User: The target is a GPW/gp25 family protein from Desulfovibrionaceae.

Target sequence: MPIDVTTITSADWSPQVGAPGEIVEQLADIAQAMRIVLTTPKGSDPHRPDFGCEAWRYLDYPVSVSAPNIIREATDAVKKWEPRATLKRVTCVVDGSTVALTLKWVATLGQVQTTEVRYALSSAS

Starting minibinder: QYLLDEPVDYASDEELRRIISEAVIRAAELPSPRPSGWVLELDFLDPEPGSGRQQVRFRLRRAQ

The predicted pose of the binder on its target:
């Protein structure tokens, strides 16, 4: 006779930190929050005038000036506005008409995550 | 090849911003050859687990 499977108890959900799917959603939320803060010019959000990043100020400079300033502003903004992420590395590369900013970070789980943001250069010529 | 590779201790986010700002000044003083593929990296280091030390290292390297 078929076995009644309705009594199978699933412990695949933990109320401590949340289920594994909730952890994935948390990491995705953190990554998206980082992208938002890094691509939002400081002062452009009328609800949060201090929110954002000043990296945009440095996009019109030569790479020897722009890249280090972008790294400084990105680090500052992430630490201020996304404290759930602990930065491990911030890398800035200029690739033709774009600036690629790559952030390696960890959250509570300790797995290294990678988030990339690209800025368009306005004065490549 | 130029490498700006100095591990520096810091105790606060304000001190970290100051350290990075000083490294920005140093990077601006480097010769500015025009090879594409320069990569600028800021590494956050934990040199000794449990030591309580926090360090950063700021590197300028060629991608190729």
């Amino acid at each position: 006779m078929p076995i009644d499977v309705t009594t199978i108890t699933s412990a695949d959900w933990s109320p401590q930190v949340g289920a594994p799917g909730e952890i994935v959603e948390q990491l995705a939320d953190i990554a998206q929050a980082m992208r938002i803060v890094l691509t939002t010019p400081k002062g452009s959000d009328p609800h949060r005038p201090d929110f954002g990043c000043e990296a945009w100020r440095y996009l019109d400079y030569p790479v020897s000036v722009s890249a280090p300033n972008i790294i400084r502003e990105a680090t500052d903004a992430v630490k201020k506005w996304e404290p759930r992420a602990t930065l491990k590395r911030v890398t800035c590369v200029v690739d033709g008409s774009t600036v690629a900013l790559t952030l390696k970070w960890v959250a509570t789980l300790g797995q290294v995550q990678t988030t990339e943001v690209r800025y368009a250069l306005s004065s490549a010529s | 090849q130029y490498l700006l590779d100095e591990p520096v201790d810091y105790a606060s986010d304000e001190e970290l911003r100051r350290i990075i700002s000083e490294a920005v000044i140093r990077a601006a003083e480097l010769p500015s050859p025009r090879p594409s593929g320069w990569v600028l990296e800021l590494d956050f280091l934990d040199p000794e687990p449990g030591s309580g030390r926090q360090q950063v290292r700021f590197r300028l390297r060629r991608a190729q």

Reply: Every structure and every change in binding described here is computed, not measured.

User: The first round swaps Leu42 to Ala in the binder's first strand. The leucine rests against target Ile71 and makes a backbone hydrogen bond with Val90. Does the variant gain or lose affinity?

Reply: It loses predicted affinity, so the starting design remains the baseline. Ala42 keeps the backbone bond but no longer reaches Ile71, and binder Leu16 and Phe44 slip off target Lys79. Leucine's bulk probably fills a hydrophobic space that supports the neighboring contacts.

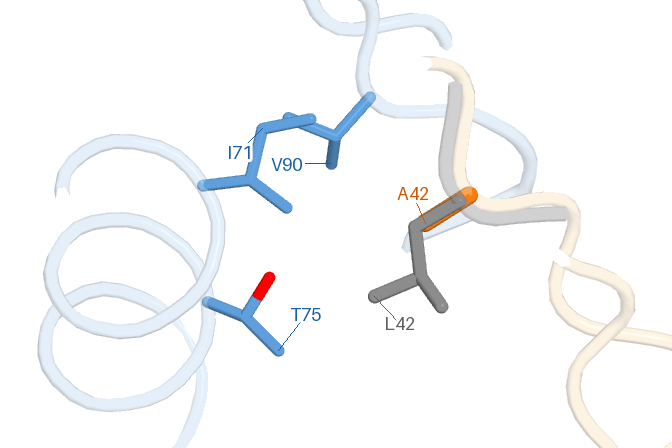
Leu42 to Ala near target Ile71, Thr75 and Val90, with the old side chain gray, the new one orange and target residues blue. These views use one predicted model apiece and draw its polar contacts as dashes; the discussion ignores those that don't recur across predictions.

User: Next are Ser32 to Tyr and Phe44 to Pro. The loop serine hydrogen-bonds to target Ser64. Phe44, in the first strand, touches target Lys79, Leu87 and Lys88 and bonds to Lys88's backbone. Does the pair favor binding?

Reply: It strongly disfavors predicted binding, leaving no reliable pose. Proline cannot donate a backbone hydrogen bond and could disrupt the strand pairing, though the tyrosine may also contribute.

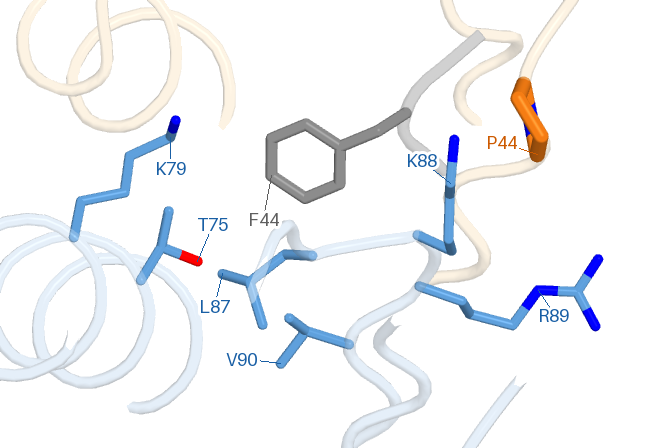
Phe44 to Pro, overlaid on the baseline pose near target Lys79, Leu87 and Lys88.

User: Suppose I order Leu42 to Phe, replacing the leucine against target Ile71. Should it bind better or worse?

Reply: Worse; predicted binding drops. Phe42 retains the Ile71 contact and the Val90 bond, but binder Phe44 leaves target Lys79. Since alanine also loses ground, the site seems to need leucine's size and shape.

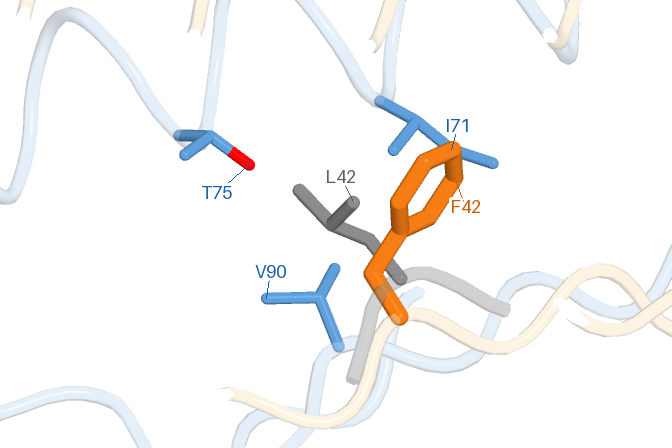
Leu42 to Phe beside target Ile71, Thr75 and Val90.

User: Choose a label for Ala28 to Leu with Leu40 to Val: beneficial, detrimental or neutral. The helical alanine grazes target Ser64. Leu40, in the first strand, covers target Ala67, Pro68 and Ile71 and bonds to Cys92's backbone.

Reply: Neutral in the prediction, so the baseline stays. Val40 keeps all those partners and Leu28 reaches target Val65, while binder Ile20 loses Thr75. A smaller hydrophobic residue may suffice at 40, or the swaps may offset each other.

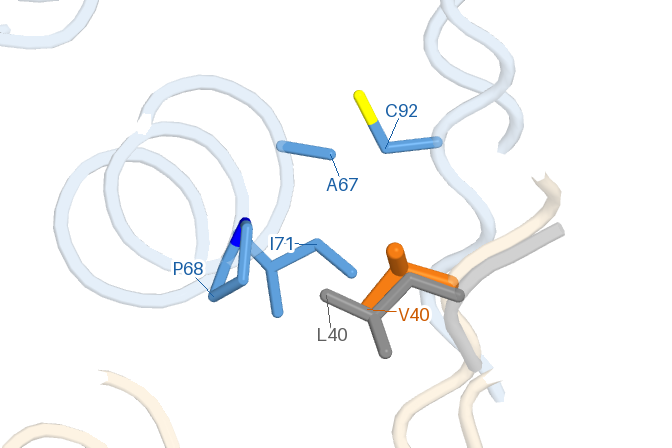
Leu40 to Val among target Ala67, Pro68, Ile71 and Cys92.

User: Ile20, on the binder's helix, lies against target Arg72 and Thr75. Is Ile20 to Arg harmful or helpful?

Reply: Very harmful to predicted binding; no convincing complex forms. The likely problem is a long, positively charged side chain pushed into a snug site beside the target's own arginine.

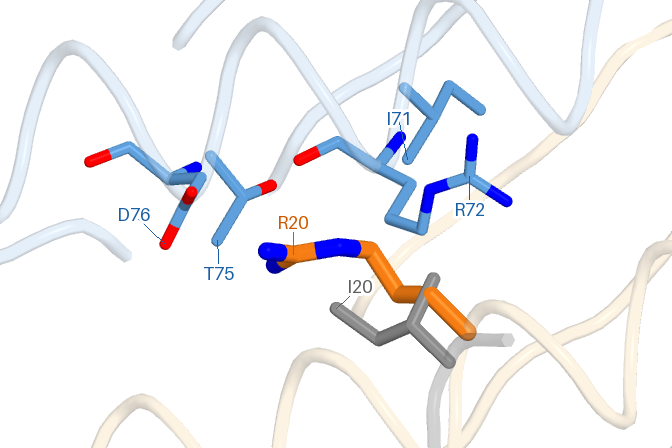
Ile20 to Arg, overlaid on the baseline pose near target Arg72 and Thr75.

User: Now take Ser21 to His with Phe44 to Ile. The helical serine only brushes target Arg72, while Phe44 meets Lys79, Leu87 and Lys88. Is affinity gained or lost?

Reply: Much of the predicted affinity is lost, and the pose is uncertain. Isoleucine may not fill the ring's space, or histidine may crowd Arg72; this round cannot separate the two.

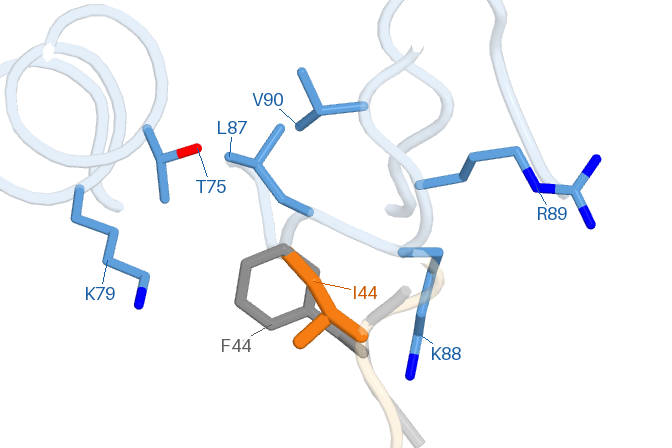
Phe44 to Ile near target Lys79, Leu87 and Lys88.

User: Does Ile20 to Tyr, at the contact with target Arg72 and Thr75, favor binding or disfavor it?

Reply: The prediction disfavors it. Tyr20 touches Arg72 but not Thr75, and binder Asp13 and Leu16 lose their hold on target Lys79. Like arginine, tyrosine may be too large for the helix to settle properly.

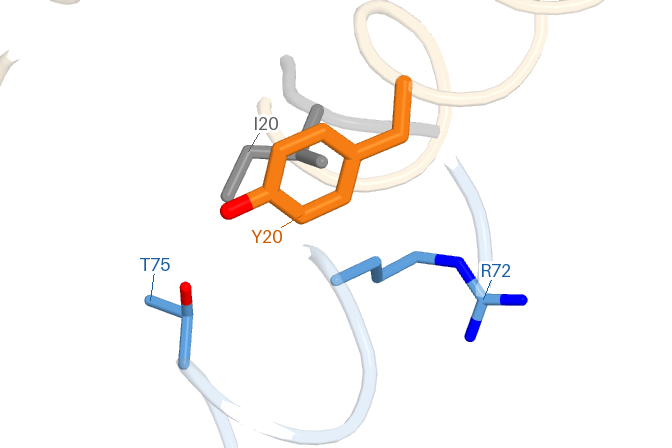
Ile20 to Tyr beside target Arg72 and Thr75.

User: Would Leu16 to Ala with Leu42 to Asp bind better or worse? Helical Leu16 leans on target Lys79, and Leu42 on Ile71.

Reply: Far worse, by prediction, with no dependable pose. Both swaps remove hydrophobic bulk, and burying an aspartate's charge beside Ile71 is probably costly, although neither is tested alone.

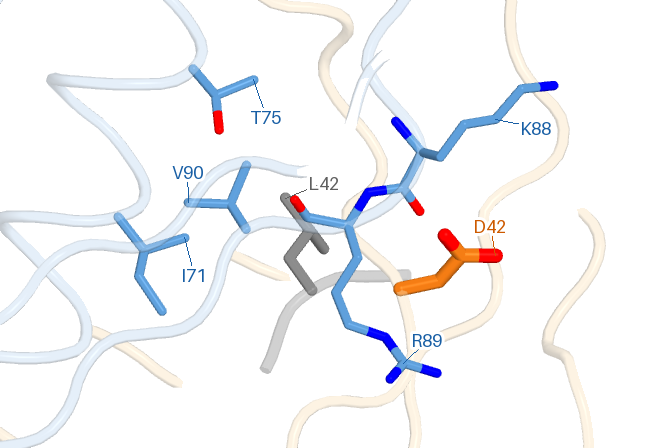
Leu42 to Asp, overlaid on the baseline pose near target Ile71 and Val90.

User: How would you label Val24 to Thr with Ala27 to Met? Both sit on the helix, Val24 touching target Pro68 and Asn69, and Ala27 touching Pro68.

Reply: Beneficial in the prediction, and the pair becomes the baseline. Thr24 shifts to target Val65, while Met27 spans Ser64 and Pro68; binder Phe44 loses Lys79. Methionine's longer reach plausibly covers more of the target helix, but the credit belongs to both swaps together.

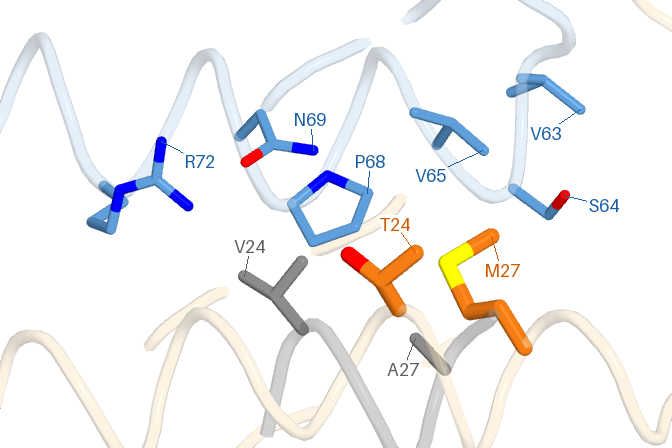
Val24 to Thr and Ala27 to Met near target Ser64, Val65, Pro68 and Asn69.

User: Is Ile20 to Val with Met27 to Gln harmful or helpful? Ile20 now touches target Arg72, and Met27 touches Ser64 and Pro68.

Reply: Very harmful in the model. Val20 keeps Arg72, and Gln27 keeps Pro68 but loses Ser64. So small a change in contacts hardly explains the drop, though both swaps reduce hydrophobic surface.

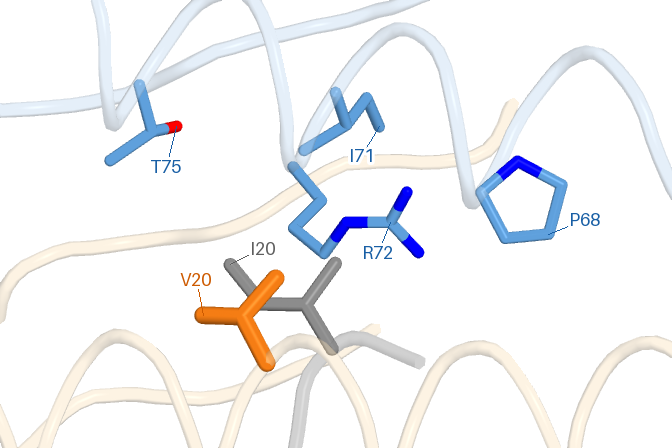
Ile20 to Val near target Pro68, Ile71, Arg72 and Thr75.

User: Does Ile20 to Val with Leu42 to Tyr gain or lose affinity? The old residues rest on target Arg72 and Ile71, respectively.

Reply: Predicted affinity falls sharply, and no trustworthy pose emerges. Tyrosine may fit poorly at 42, as phenylalanine seems to, but valine also appears in the previous round's loss and could share the blame.

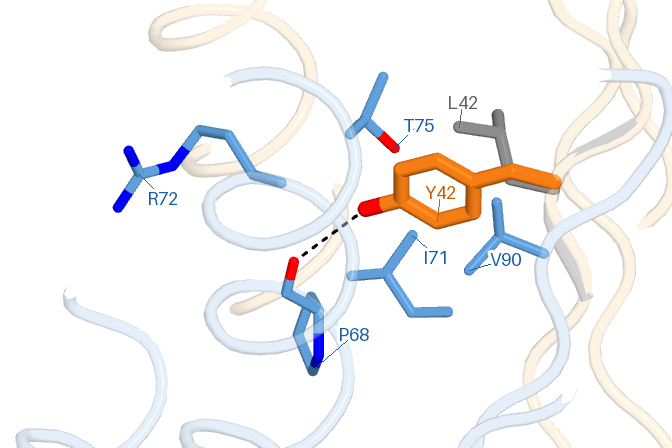
Leu42 to Tyr near target Ile71, Thr75 and Val90.

User: In this baseline, Ser21 hydrogen-bonds to target Arg72, and Phe44 contacts Thr75, Leu87 and Lys88. Does Ser21 to Asp with Phe44 to Tyr favor binding?

Reply: It strongly disfavors modelled binding. Asp21 forms a salt bridge with Arg72, and Tyr44 hydrogen-bonds to Thr75 while keeping Leu87 and Lys88. However, binder Arg17 loses its packing on Arg72 and its salt bridge with target Glu73. The new polar contacts may come at the expense of the existing fit.

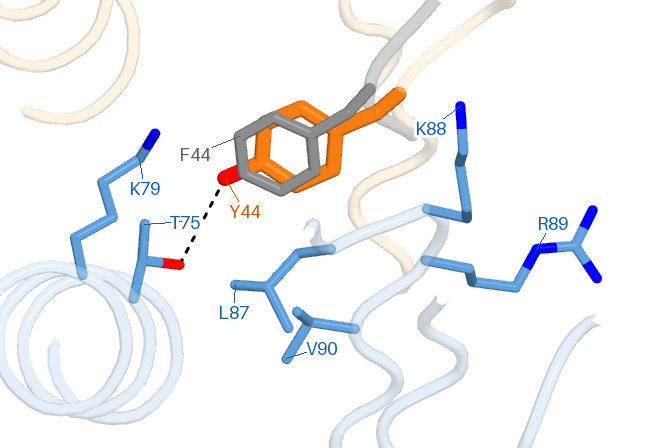
Phe44 to Tyr near target Thr75, Leu87 and Lys88.

User: Gly37, in the loop before the first strand, has no consistent target partner. Would Gly37 to Ala bind better or worse?

Reply: Neither; predicted binding is about the same, and glycine stays. Ala37 meets target Asp95, while binder Trp38 gains a contact with Val63 and a backbone bond with Val94. These additions bring no clear benefit.

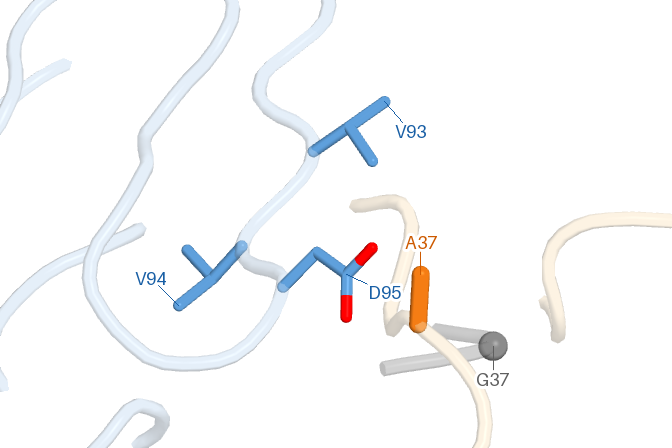
Gly37 to Ala beside target Val93, Val94 and Asp95.

User: Which label fits Asp13 to His with Asp43 to Glu? Helical Asp13 now only skims target Lys79, and Asp43, in the first strand, forms a salt bridge with Arg89.

Reply: Detrimental, as computed. His13 lies against target Asp76 and Lys79, and Glu43 preserves the bridge. The contacts offer no clear explanation, although removing a negative charge near Lys79 could matter.

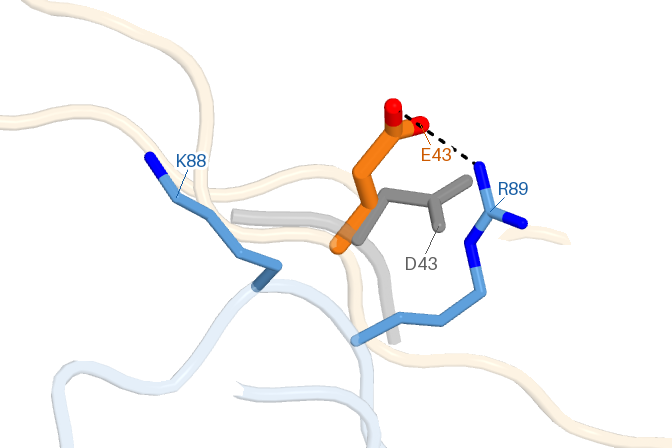
Asp43 to Glu beside target Lys88 and Arg89.

User: Is Glu41 to Leu with Phe44 to Glu harmful or helpful? These strand residues touch target Thr91 and the Thr75, Leu87 and Lys88 patch, respectively.

Reply: Predicted to be very harmful, with no credible pose. Replacing the ring with a charge probably sacrifices packing against Leu87, and losing Glu41 may add to the cost.

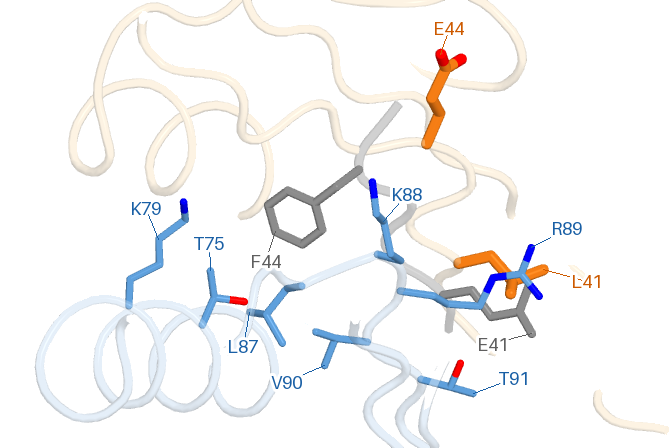
Phe44 to Glu and Glu41 to Leu, overlaid on the baseline pose near target Leu87, Lys88 and Thr91.

User: Loop residue Arg34 makes only glancing contact with target Val63. Does Arg34 to Pro gain or lose affinity?

Reply: It gains predicted affinity and joins the baseline. Pro34 settles against target Val63 and Ser64, although binder Asp46 loses its salt bridge with Lys88. Proline's compact, nonpolar ring likely suits the valine and may also steady the loop.

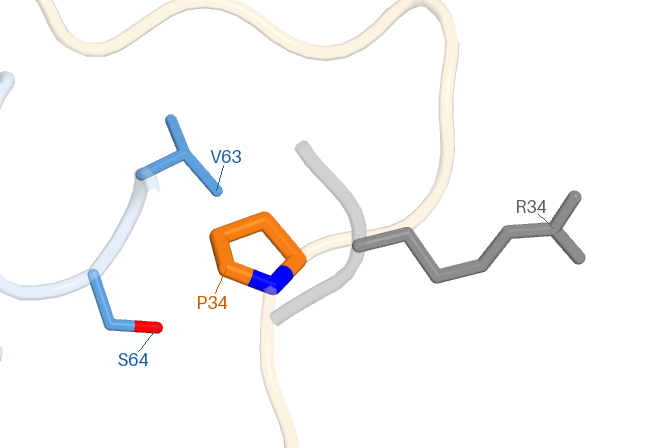
Arg34 to Pro near target Val63 and Ser64, with the earlier binder overlaid on the new pose.

User: Does Gly37 to Ala with Leu42 to Ala favor binding? Gly37 still lacks a steady partner, and Leu42 still meets target Ile71.

Reply: It heavily disfavors predicted binding. Ala37 finds no lasting contact, Ala42 loses Ile71, and binder Pro34 leaves target Val63. The gap at 42 echoes the first round, but the loop swap may contribute too.

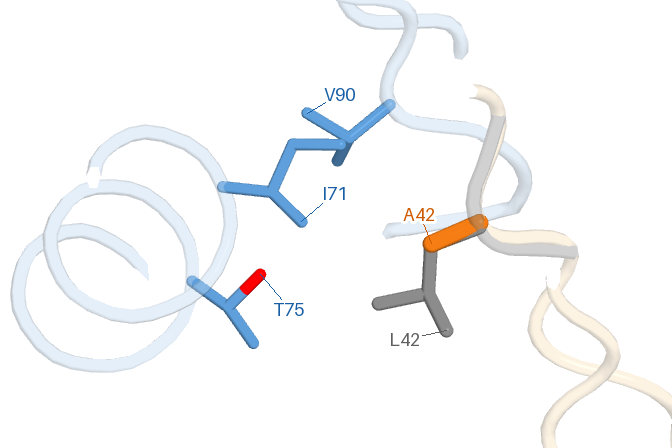
Leu42 to Ala near target Ile71, Thr75 and Val90.

User: Should Leu30 to Asn with Pro33 to Trp bind better or worse? In this loop, Leu30 has no regular target contact, and Pro33 just grazes target Val63 and Ser64.

Reply: Better; predicted binding improves, and both swaps enter the baseline. Asn30 only brushes Ser64, and Trp33 stays in light contact with Val63 and Ser64. Binder Glu41 regains target Thr91, while Met27 loses Ser64. These contacts do not explain the gain, which might reflect the loop's shape.

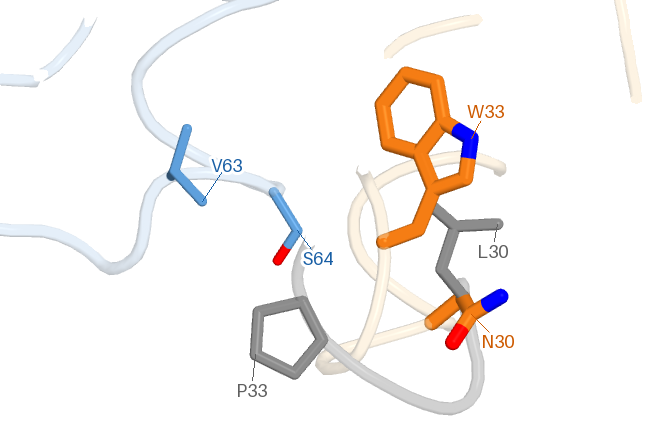
Pro33 to Trp and Leu30 to Asn near target Val63 and Ser64.

User: What label does Gly37 to Ala earn on this baseline, where the glycine again has no stable target contact?

Reply: Strongly detrimental in the prediction, so glycine stays. Ala37 gains no steady partner, binder Pro34 loses target Val63, and Glu41 loses a hydrogen bond to Thr91. This swap is neutral before positions 30, 33 and 34 change, which suggests the remodelled loop depends on glycine's backbone freedom.

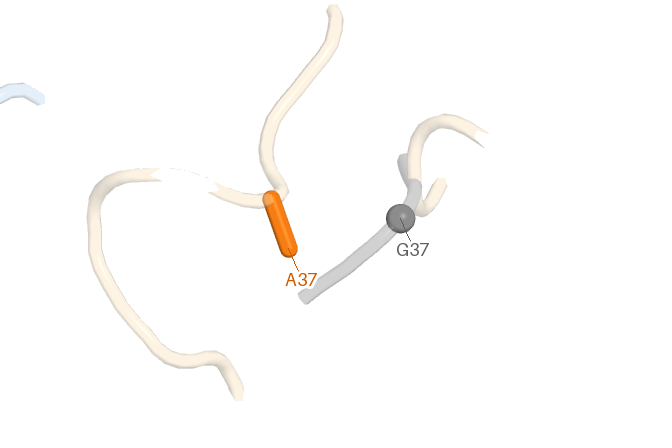
Gly37 to Ala, with no target residue close enough to be drawn.

User: Which design comes out best overall?

Reply: The one carrying Val24 to Thr, Ala27 to Met, Leu30 to Asn, Pro33 to Trp and Arg34 to Pro. It is predicted to bind far better than the start, with a confidently modelled interface.

Its sequence: QYLLDEPVDYASDEELRRIISEATIRMAENPSWPPSGWVLELDFLDPEPGSGRQQVRFRLRRAQ

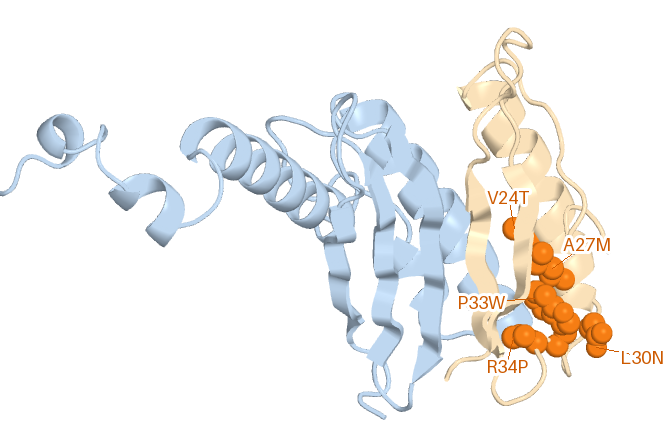
The whole final complex, with the target pale blue, the binder pale orange and the changed side chains as orange spheres.

User: What does this target want from a binder?

Reply: The predictions favor a strand paired with the target's edge, with binder positions 40, 42 and 44 bonding to the backbone of target Cys92, Val90 and Lys88. Their side chains should be hydrophobic: leucine or perhaps valine at 40, leucine at 42 against Ile71, and phenylalanine at 44 against Thr75 and Leu87. Binder Glu41 and Asp43 complement target Arg89.

On the binder's helix, the models favor Ile20 against target Arg72, and Thr24 with Met27 around Pro68. Binder Asp13 and Leu16 meet target Lys79, and Arg17 bridges to Glu73 and Asp76. In the loop, they favor Asn30 with Trp33, proline at 34 against target Val63, and glycine at 37 once those are present.

They argue against shrinking or enlarging Leu42 and against large or charged residues at 20. Every variant replacing Phe44 also fares far worse, though always alongside another swap. Extra contacts alone do not ensure better predicted binding, and a swap tolerated in one loop can be costly in another.